# Fitting a nanobody to a bacterial thioesterase domain

The nanobody covered a compact surface on a bacterial thioesterase domain-containing protein: the end of a helix, the short loop leading out of it, and neighbouring strands and loops. All structures and binding effects described here were computed, and none was measured.

Target sequence: MNENQAKDAFQQALSSYSQDFGTFFLARLLALEVEYDDHTCRVTMPVKDFEFNPQGSLHGGVIATVLDISMGHLINRHVGPGATLDMNVQYLKPARSGQVVATATFIRQGRQICFVRSEMKDADGALIASATSTWKVL

Starting nanobody: ELQLVESGGGLVQAGGSLTVSCAASGFTFSDHSMGWSRQAPGKERELVAYITPAGKARYEDTVKGRFTISRDNAKNTLYLQMNSLKPEDTAMYYCARIEGGFGVKFYWGQGTQVTVSG

Co-folded model of the target and the binder:
Amino acid sequence: MNENQAKDAFQQALSSYSQDFGTFFLARLLALEVEYDDHTCRVTMPVKDFEFNPQGSLHGGVIATVLDISMGHLINRHVGPGATLDMNVQYLKPARSGQVVATATFIRQGRQICFVRSEMKDADGALIASATSTWKVL
Amino acid sequence: ELQLVESGGGLVQAGGSLTVSCAASGFTFSDHSMGWSRQAPGKERELVAYITPAGKARYEDTVKGRFTISRDNAKNTLYLQMNSLKPEDTAMYYCARIEGGFGVKFYWGQGTQVTVSG
């Protein structure tokens, strides 16, 4: 593991975080960038070796974290307060370098229940992982 | 530290109009859903309207068409324009920051009294 890169990421997170959407410590530690349009939330994460599982690719838990963040930010932006009821993740391809982008969209917006998806792709557009999730909303 | 300060309450005749406002500080206002709740004497507090970060408003059926919620993200200010006021709208009106998660969480201001006579 590149220890200087891990130290730099930790120091950047400590100096810049605020416990709020887009800026909370975990988002800063992972160097997440969040972008919105009318129908999507895109979360970009640089791939760093301190994010790896012991086999040397992005940890499945880190992938799931970024997918969940993308869907939660989508809900917060467009619908309002909500909570995850479930999330199902399929892992399709390892990621070892560059960056990944999770793009969250609505499957269906109900009055009390939203169904959302997020797809994580690498820089070449290859699908790394896919999630669906059910959210209770206000 | 989070602060929500309501103002603009008062006494108004039935059929009249009133705007209440809420000055917010201590958090990134534009990232949060904001709302208005009210509590009449002897009643539970009820959420009457909220507005998302994207600017989408939702209303309780009893106030829909009469009340308009809005936000000014540049001034960190939340508004509730109340038209066609009725005596049953008499209540303490509270500004709220609304958080999701497991169970909705509310952060309240001190409230401003609205009294509708006649």

Numbering runs sequentially along each chain, without an antibody scheme. In the starting model, the binder's first hypervariable loop, CDR1, met target Asp20, Asn76 and Pro81. CDR2 lay against the target helix at Arg77, His78 and Val79, while CDR3 reached target Pro81, Gly82 and Leu138. Each variant was built on and compared with the template, meaning the best design up to that point.

## 1. Phe102Arg

Binder Phe102, in CDR3, only grazed target Ala83. Replacing it with arginine left predicted affinity about the same, and the template was kept. The arginine made the same faint contact, suggesting that neither an aromatic ring nor a positive charge contributed much here.

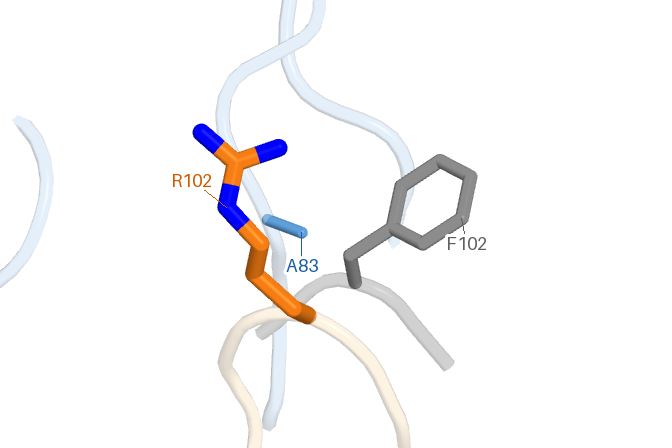
Phe102Arg beside target Ala83, with the old side chain in gray, the new one in orange and the target in blue. Only one of the repeated predictions is pictured each time, with dashes for its possible hydrogen bonds; the text goes by what most predictions agree on, which may be fewer bonds.

## 2. Gly101Ser

Binder Gly101 formed a backbone-to-backbone hydrogen bond with target Gly82. With serine in its place, predicted affinity fell, and glycine stayed. The complex could not be modelled reliably, but such a close approach between backbones may have left little room for a side chain.

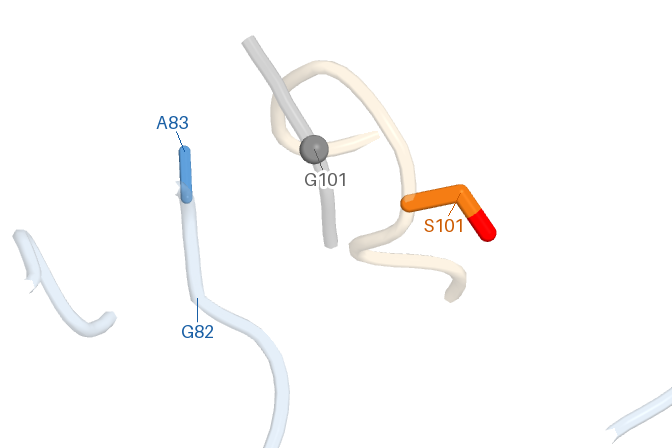
Gly101Ser laid onto the template's pose, with target Gly82 and Ala83.

## 3. Phe102Met

Flexible, nonpolar methionine replaced the binder ring that brushed target Ala83. Predicted affinity was essentially unchanged, so phenylalanine remained. Methionine touched that alanine just as lightly. Three quite different side chains had now fared alike, as one would expect at the rim of an interface.

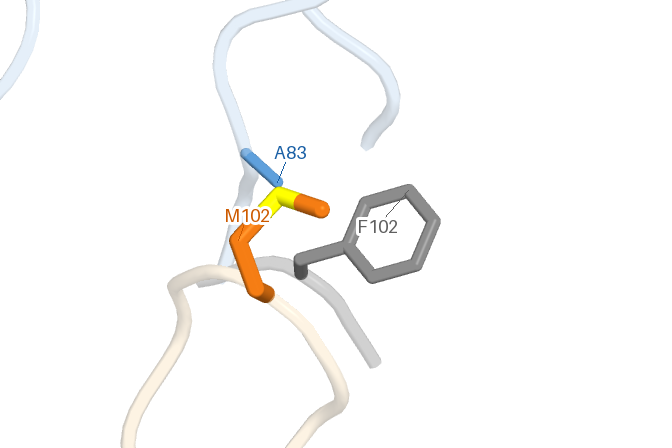
Phe102Met beside target Ala83.

## 4. Thr28Ile/Gly100Tyr

Binder Thr28, in CDR1, had marginal contact with target Asp20, as did binder Gly100, in CDR3, with target Pro81 and Gly82. Predicted affinity fell sharply, and neither substitution was kept. No trustworthy pose emerged. Tyrosine may have crowded the target or distorted a turn that needed glycine, although the isoleucine could also have contributed.

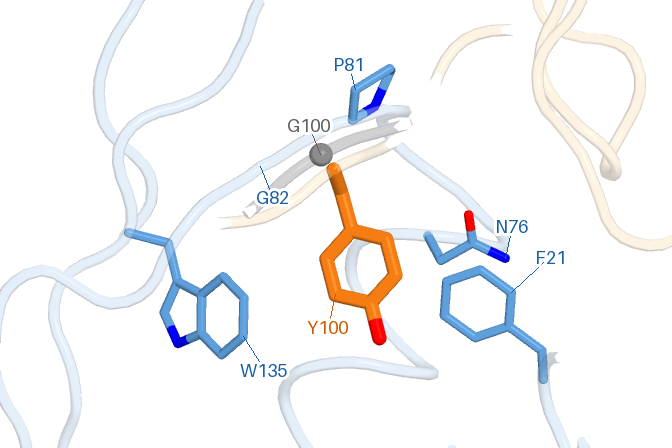
Gly100Tyr laid onto the template's pose, among target Phe21, Asn76, Pro81, Gly82 and Trp135.

## 5. Glu99Asp

Binder Glu99, in CDR3, lightly touched target Phe21 and Pro81; aspartate offered the same charge on a shorter side chain. Predicted affinity rose, and this variant became the template. Asp99 only skimmed target Pro81, while binder Asp31 gained a contact with target Phe21. The benefit may therefore have been indirect, with the shorter residue letting CDR1 settle differently.

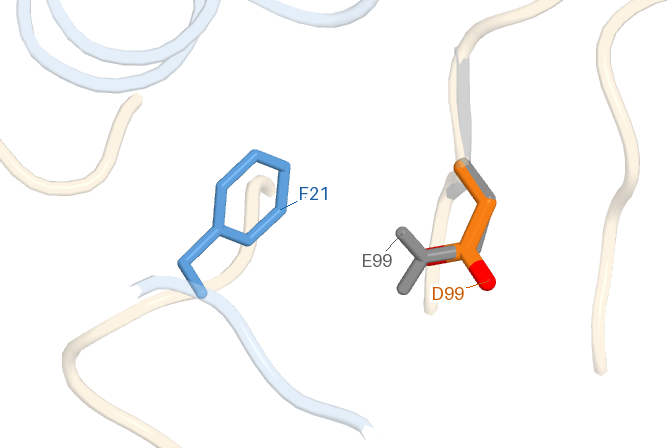
Glu99Asp near target Phe21.

## 6. Gly100Glu

Binder Gly100, at the fringe of target Pro81 and Gly82, was now changed alone, to glutamate. The result was a large fall in predicted affinity, and the template stood. The variant's placement was uncertain. Together with the tyrosine variant, this suggested that glycine's small size or backbone freedom mattered despite its sparse contacts.

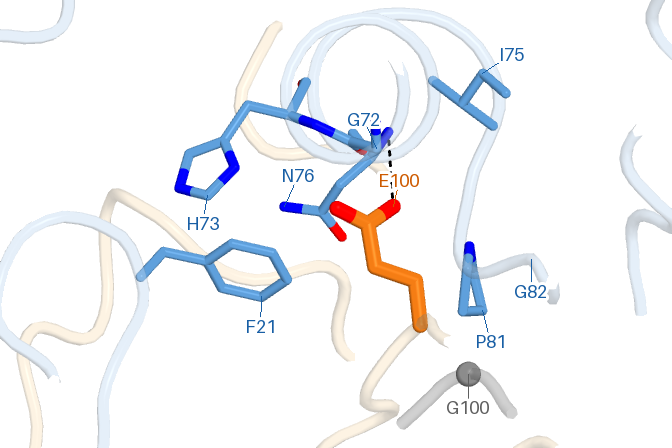
Gly100Glu with nearby target residues, including Phe21, Asn76, Pro81 and Gly82.

## 7. Ser33His

Binder Ser33, in CDR1, rested against target Pro81. Histidine lowered predicted affinity steeply and was not retained. There was no dependable pose to inspect, but its rigid ring was plausibly too bulky for the space beside the target loop.

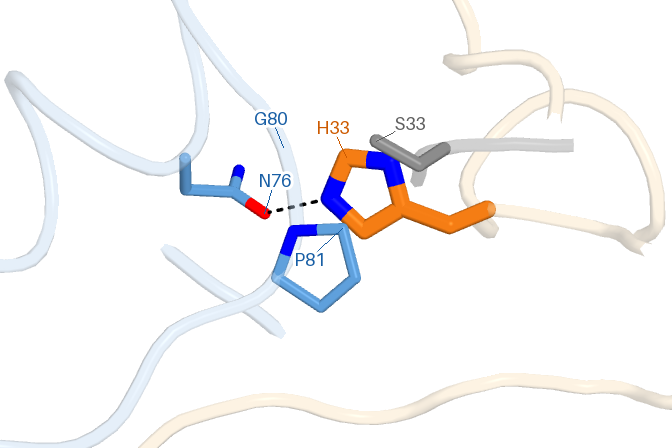
Ser33His beside target Asn76, Gly80 and Pro81.

## 8. Thr52Ala

Binder Thr52, in CDR2, leaned on target His78 and Val79. Trimming it to alanine raised predicted affinity, giving a new template that also carried Asp99.

Ala52 still touched target Val79. Binder Tyr50 traded its hydrogen bond to the backbone of target Val79 for one to the backbone of target Leu138, and gained contact with target Pro81. Binder Lys56 formed a hydrogen bond with target Gln109, although binder His32 lost contact with target Phe21. Removing the branched side chain probably let CDR2 seat itself more favourably.

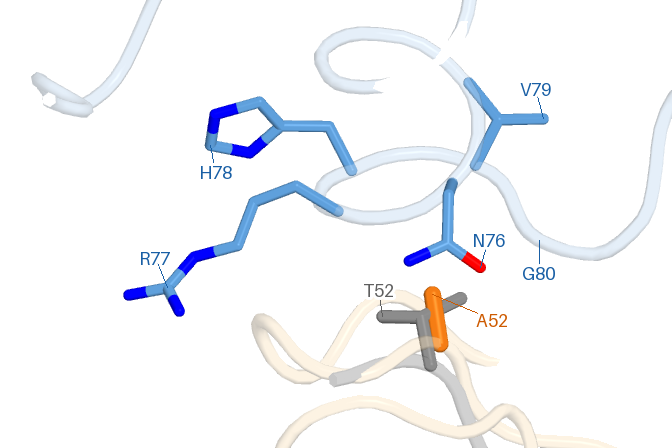
Thr52Ala against target Asn76, Arg77, His78, Val79 and Gly80.

## 9. Tyr50Val/Ala52Tyr

Binder Tyr50 lay against target Pro81 and Leu138 and hydrogen-bonded to the latter's backbone, while binder Ala52 met target Val79. When the first shrank and the second grew, predicted affinity dropped heavily, and the pair was discarded. The binding geometry was unresolved. Valine lacked the hydrogen-bonding hydroxyl, and the new tyrosine may have crowded the helix, but these effects could not be separated.

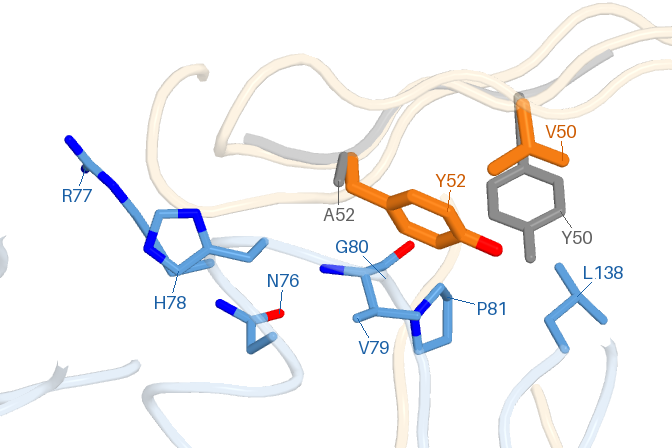
Tyr50Val/Ala52Tyr laid onto the template's pose, with target Asn76 through Pro81 and Leu138.

## 10. Ala52Trp/Pro53Tyr

Large aromatic residues replaced binder Ala52, which touched target Val79, and binder Pro53, which sat against target Asn76 and Arg77. Predicted affinity fell far below that of the template, which was retained. No reliable arrangement was found. Excess bulk against the helix was a likely cause, perhaps compounded by losing proline's restraint on the loop.

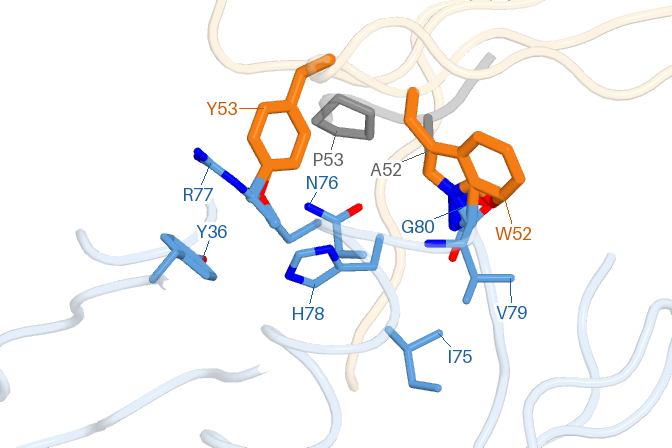
Ala52Trp/Pro53Tyr with target Tyr36 and Ile75 through Gly80.

## 11. Asp99Asn

Binder Asp99, in slight contact with target Pro81, became its neutral counterpart, asparagine. Predicted affinity held roughly steady, and aspartate stayed. Asparagine kept the same glancing contact, suggesting that length mattered more than charge here.

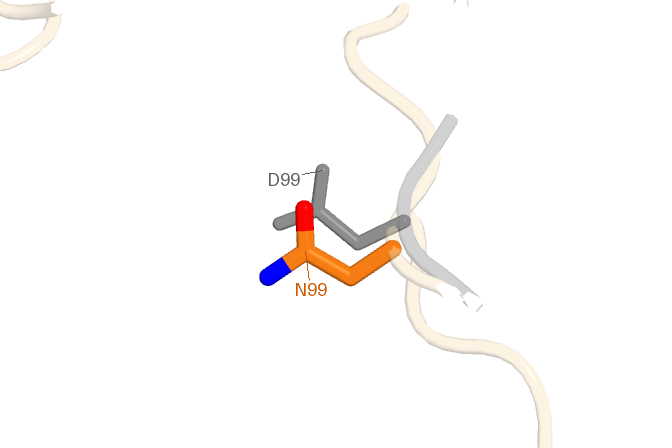
Asp99Asn, with no target residue close enough to be drawn.

## 12. Ser33Leu

Leucine replaced binder Ser33, the small polar residue against target Pro81. A steep fall in predicted affinity followed, and serine was kept.

Leu33 reached target Asn76, Gly80 and Pro81, and binder Tyr50 and Val104 gained contacts with target Gly80 and Pro81, respectively. However, binder Ala52 left target Val79, binder Phe102 left target Ala83, and binder Lys56 lost its hydrogen bond to target Gln109. Leucine may have shifted the binder while covering polar groups to which it could not hydrogen-bond.

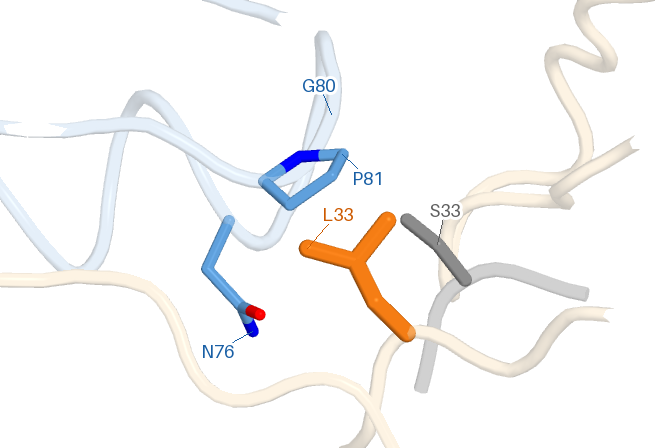
Ser33Leu beside target Asn76, Gly80 and Pro81.

## 13. Ser33Leu/Asp99Phe

Both binder positions bordered target Pro81, Ser33 closely and Asp99 loosely. Making both hydrophobic greatly reduced predicted affinity, so the template was unchanged. The pose was too uncertain to interpret. Because leucine alone had caused a large fall, phenylalanine's own effect remained unknown, beyond its failure to rescue the variant.

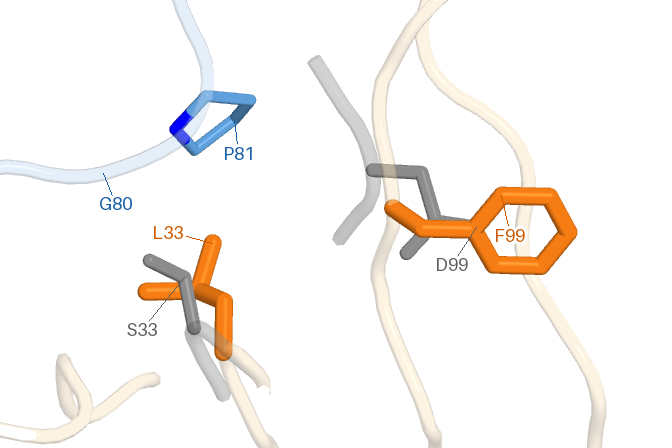
Ser33Leu/Asp99Phe with target Gly80 and Pro81.

## 14. Gly101Tyr

Tyrosine replaced binder Gly101, the backbone partner of target Gly82. Predicted affinity fell by a wide margin, and glycine again remained. Tyr101 hydrogen-bonded to target Asp68 and lay against target Trp135, but the backbone bond disappeared, as did a contact between binder Phe102 and target Leu85. The new contacts apparently could not replace the close fit that glycine allowed.

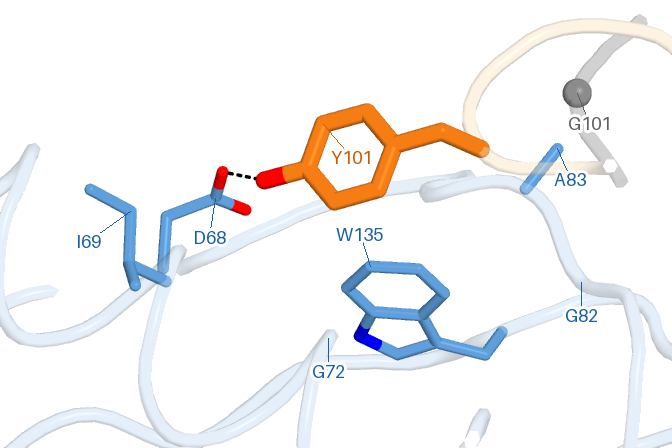
Gly101Tyr among target residues including Asp68, Gly82, Ala83 and Trp135.

## 15. Ser33Asn/Gly103Glu

Binder Ser33 contacted target Pro81, whereas binder Gly103, in CDR3, had no consistent partner. With both substitutions, predicted affinity rose, and the variant became the template.

Asn33 nestled against target Gly80 and Pro81 and hydrogen-bonded to both the backbone and side chain of target Asn76. Glu103 made no lasting target contact, and binder Phe102 lost contact with target Ala83 and Leu85. Asparagine is close to leucine in size, so its polar amide offered a plausible explanation, but neither substitution was tested alone.

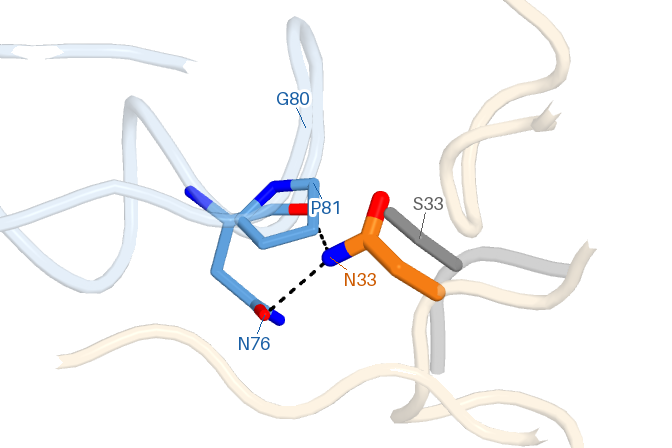
Ser33Asn beside target Asn76, Gly80 and Pro81.

## The resulting design

The best design was variant 15, carrying Ser33Asn/Thr52Ala/Glu99Asp/Gly103Glu. Its predicted affinity was far above that of the starting nanobody, and its interface was modelled with confidence.

Final nanobody: ELQLVESGGGLVQAGGSLTVSCAASGFTFSDHNMGWSRQAPGKERELVAYIAPAGKARYEDTVKGRFTISRDNAKNTLYLQMNSLKPEDTAMYYCARIDGGFEVKFYWGQGTQVTVSG

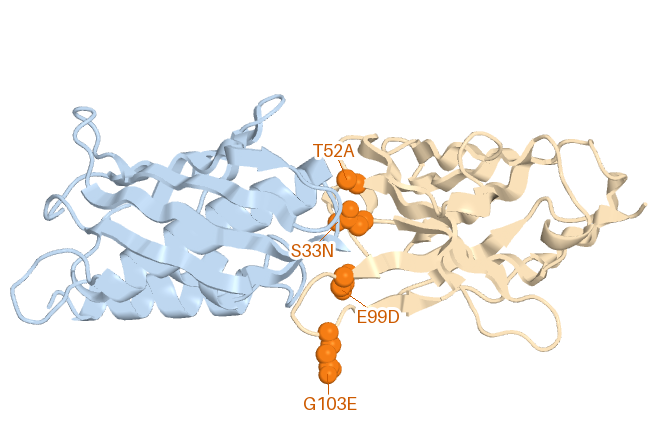
The whole final complex, with the target in pale blue, the binder in pale orange and the side chains that differ from the start as orange spheres.

## What this target wanted

The predictions favoured a close fit around target Asn76 through Gly82. Backbone hydrogen bonds joined binder Asp31, Ala54 and Gly101 to target Asn76, Arg77 and Gly82, respectively. Binder Tyr50 and Ile98 supplied nonpolar surface against target Pro81 and Leu138. Farther out, binder His32 and Arg97 engaged target Asp20, while binder Lys56 and Arg58 hydrogen-bonded to target Gln109 and the backbone of target Arg111.

On the binder, the predictions favoured glycine at 100 and 101, a small residue at 52 and a short polar one at 99. Paired substitutions gave less certain support for asparagine at 33 and for keeping Tyr50 and Pro53, while position 102 tolerated both replacements tried. The predictions argued against histidine or leucine at 33, added aromatic bulk at 52 and 53, and side chains at 100 or 101, even when the larger residue made new contacts.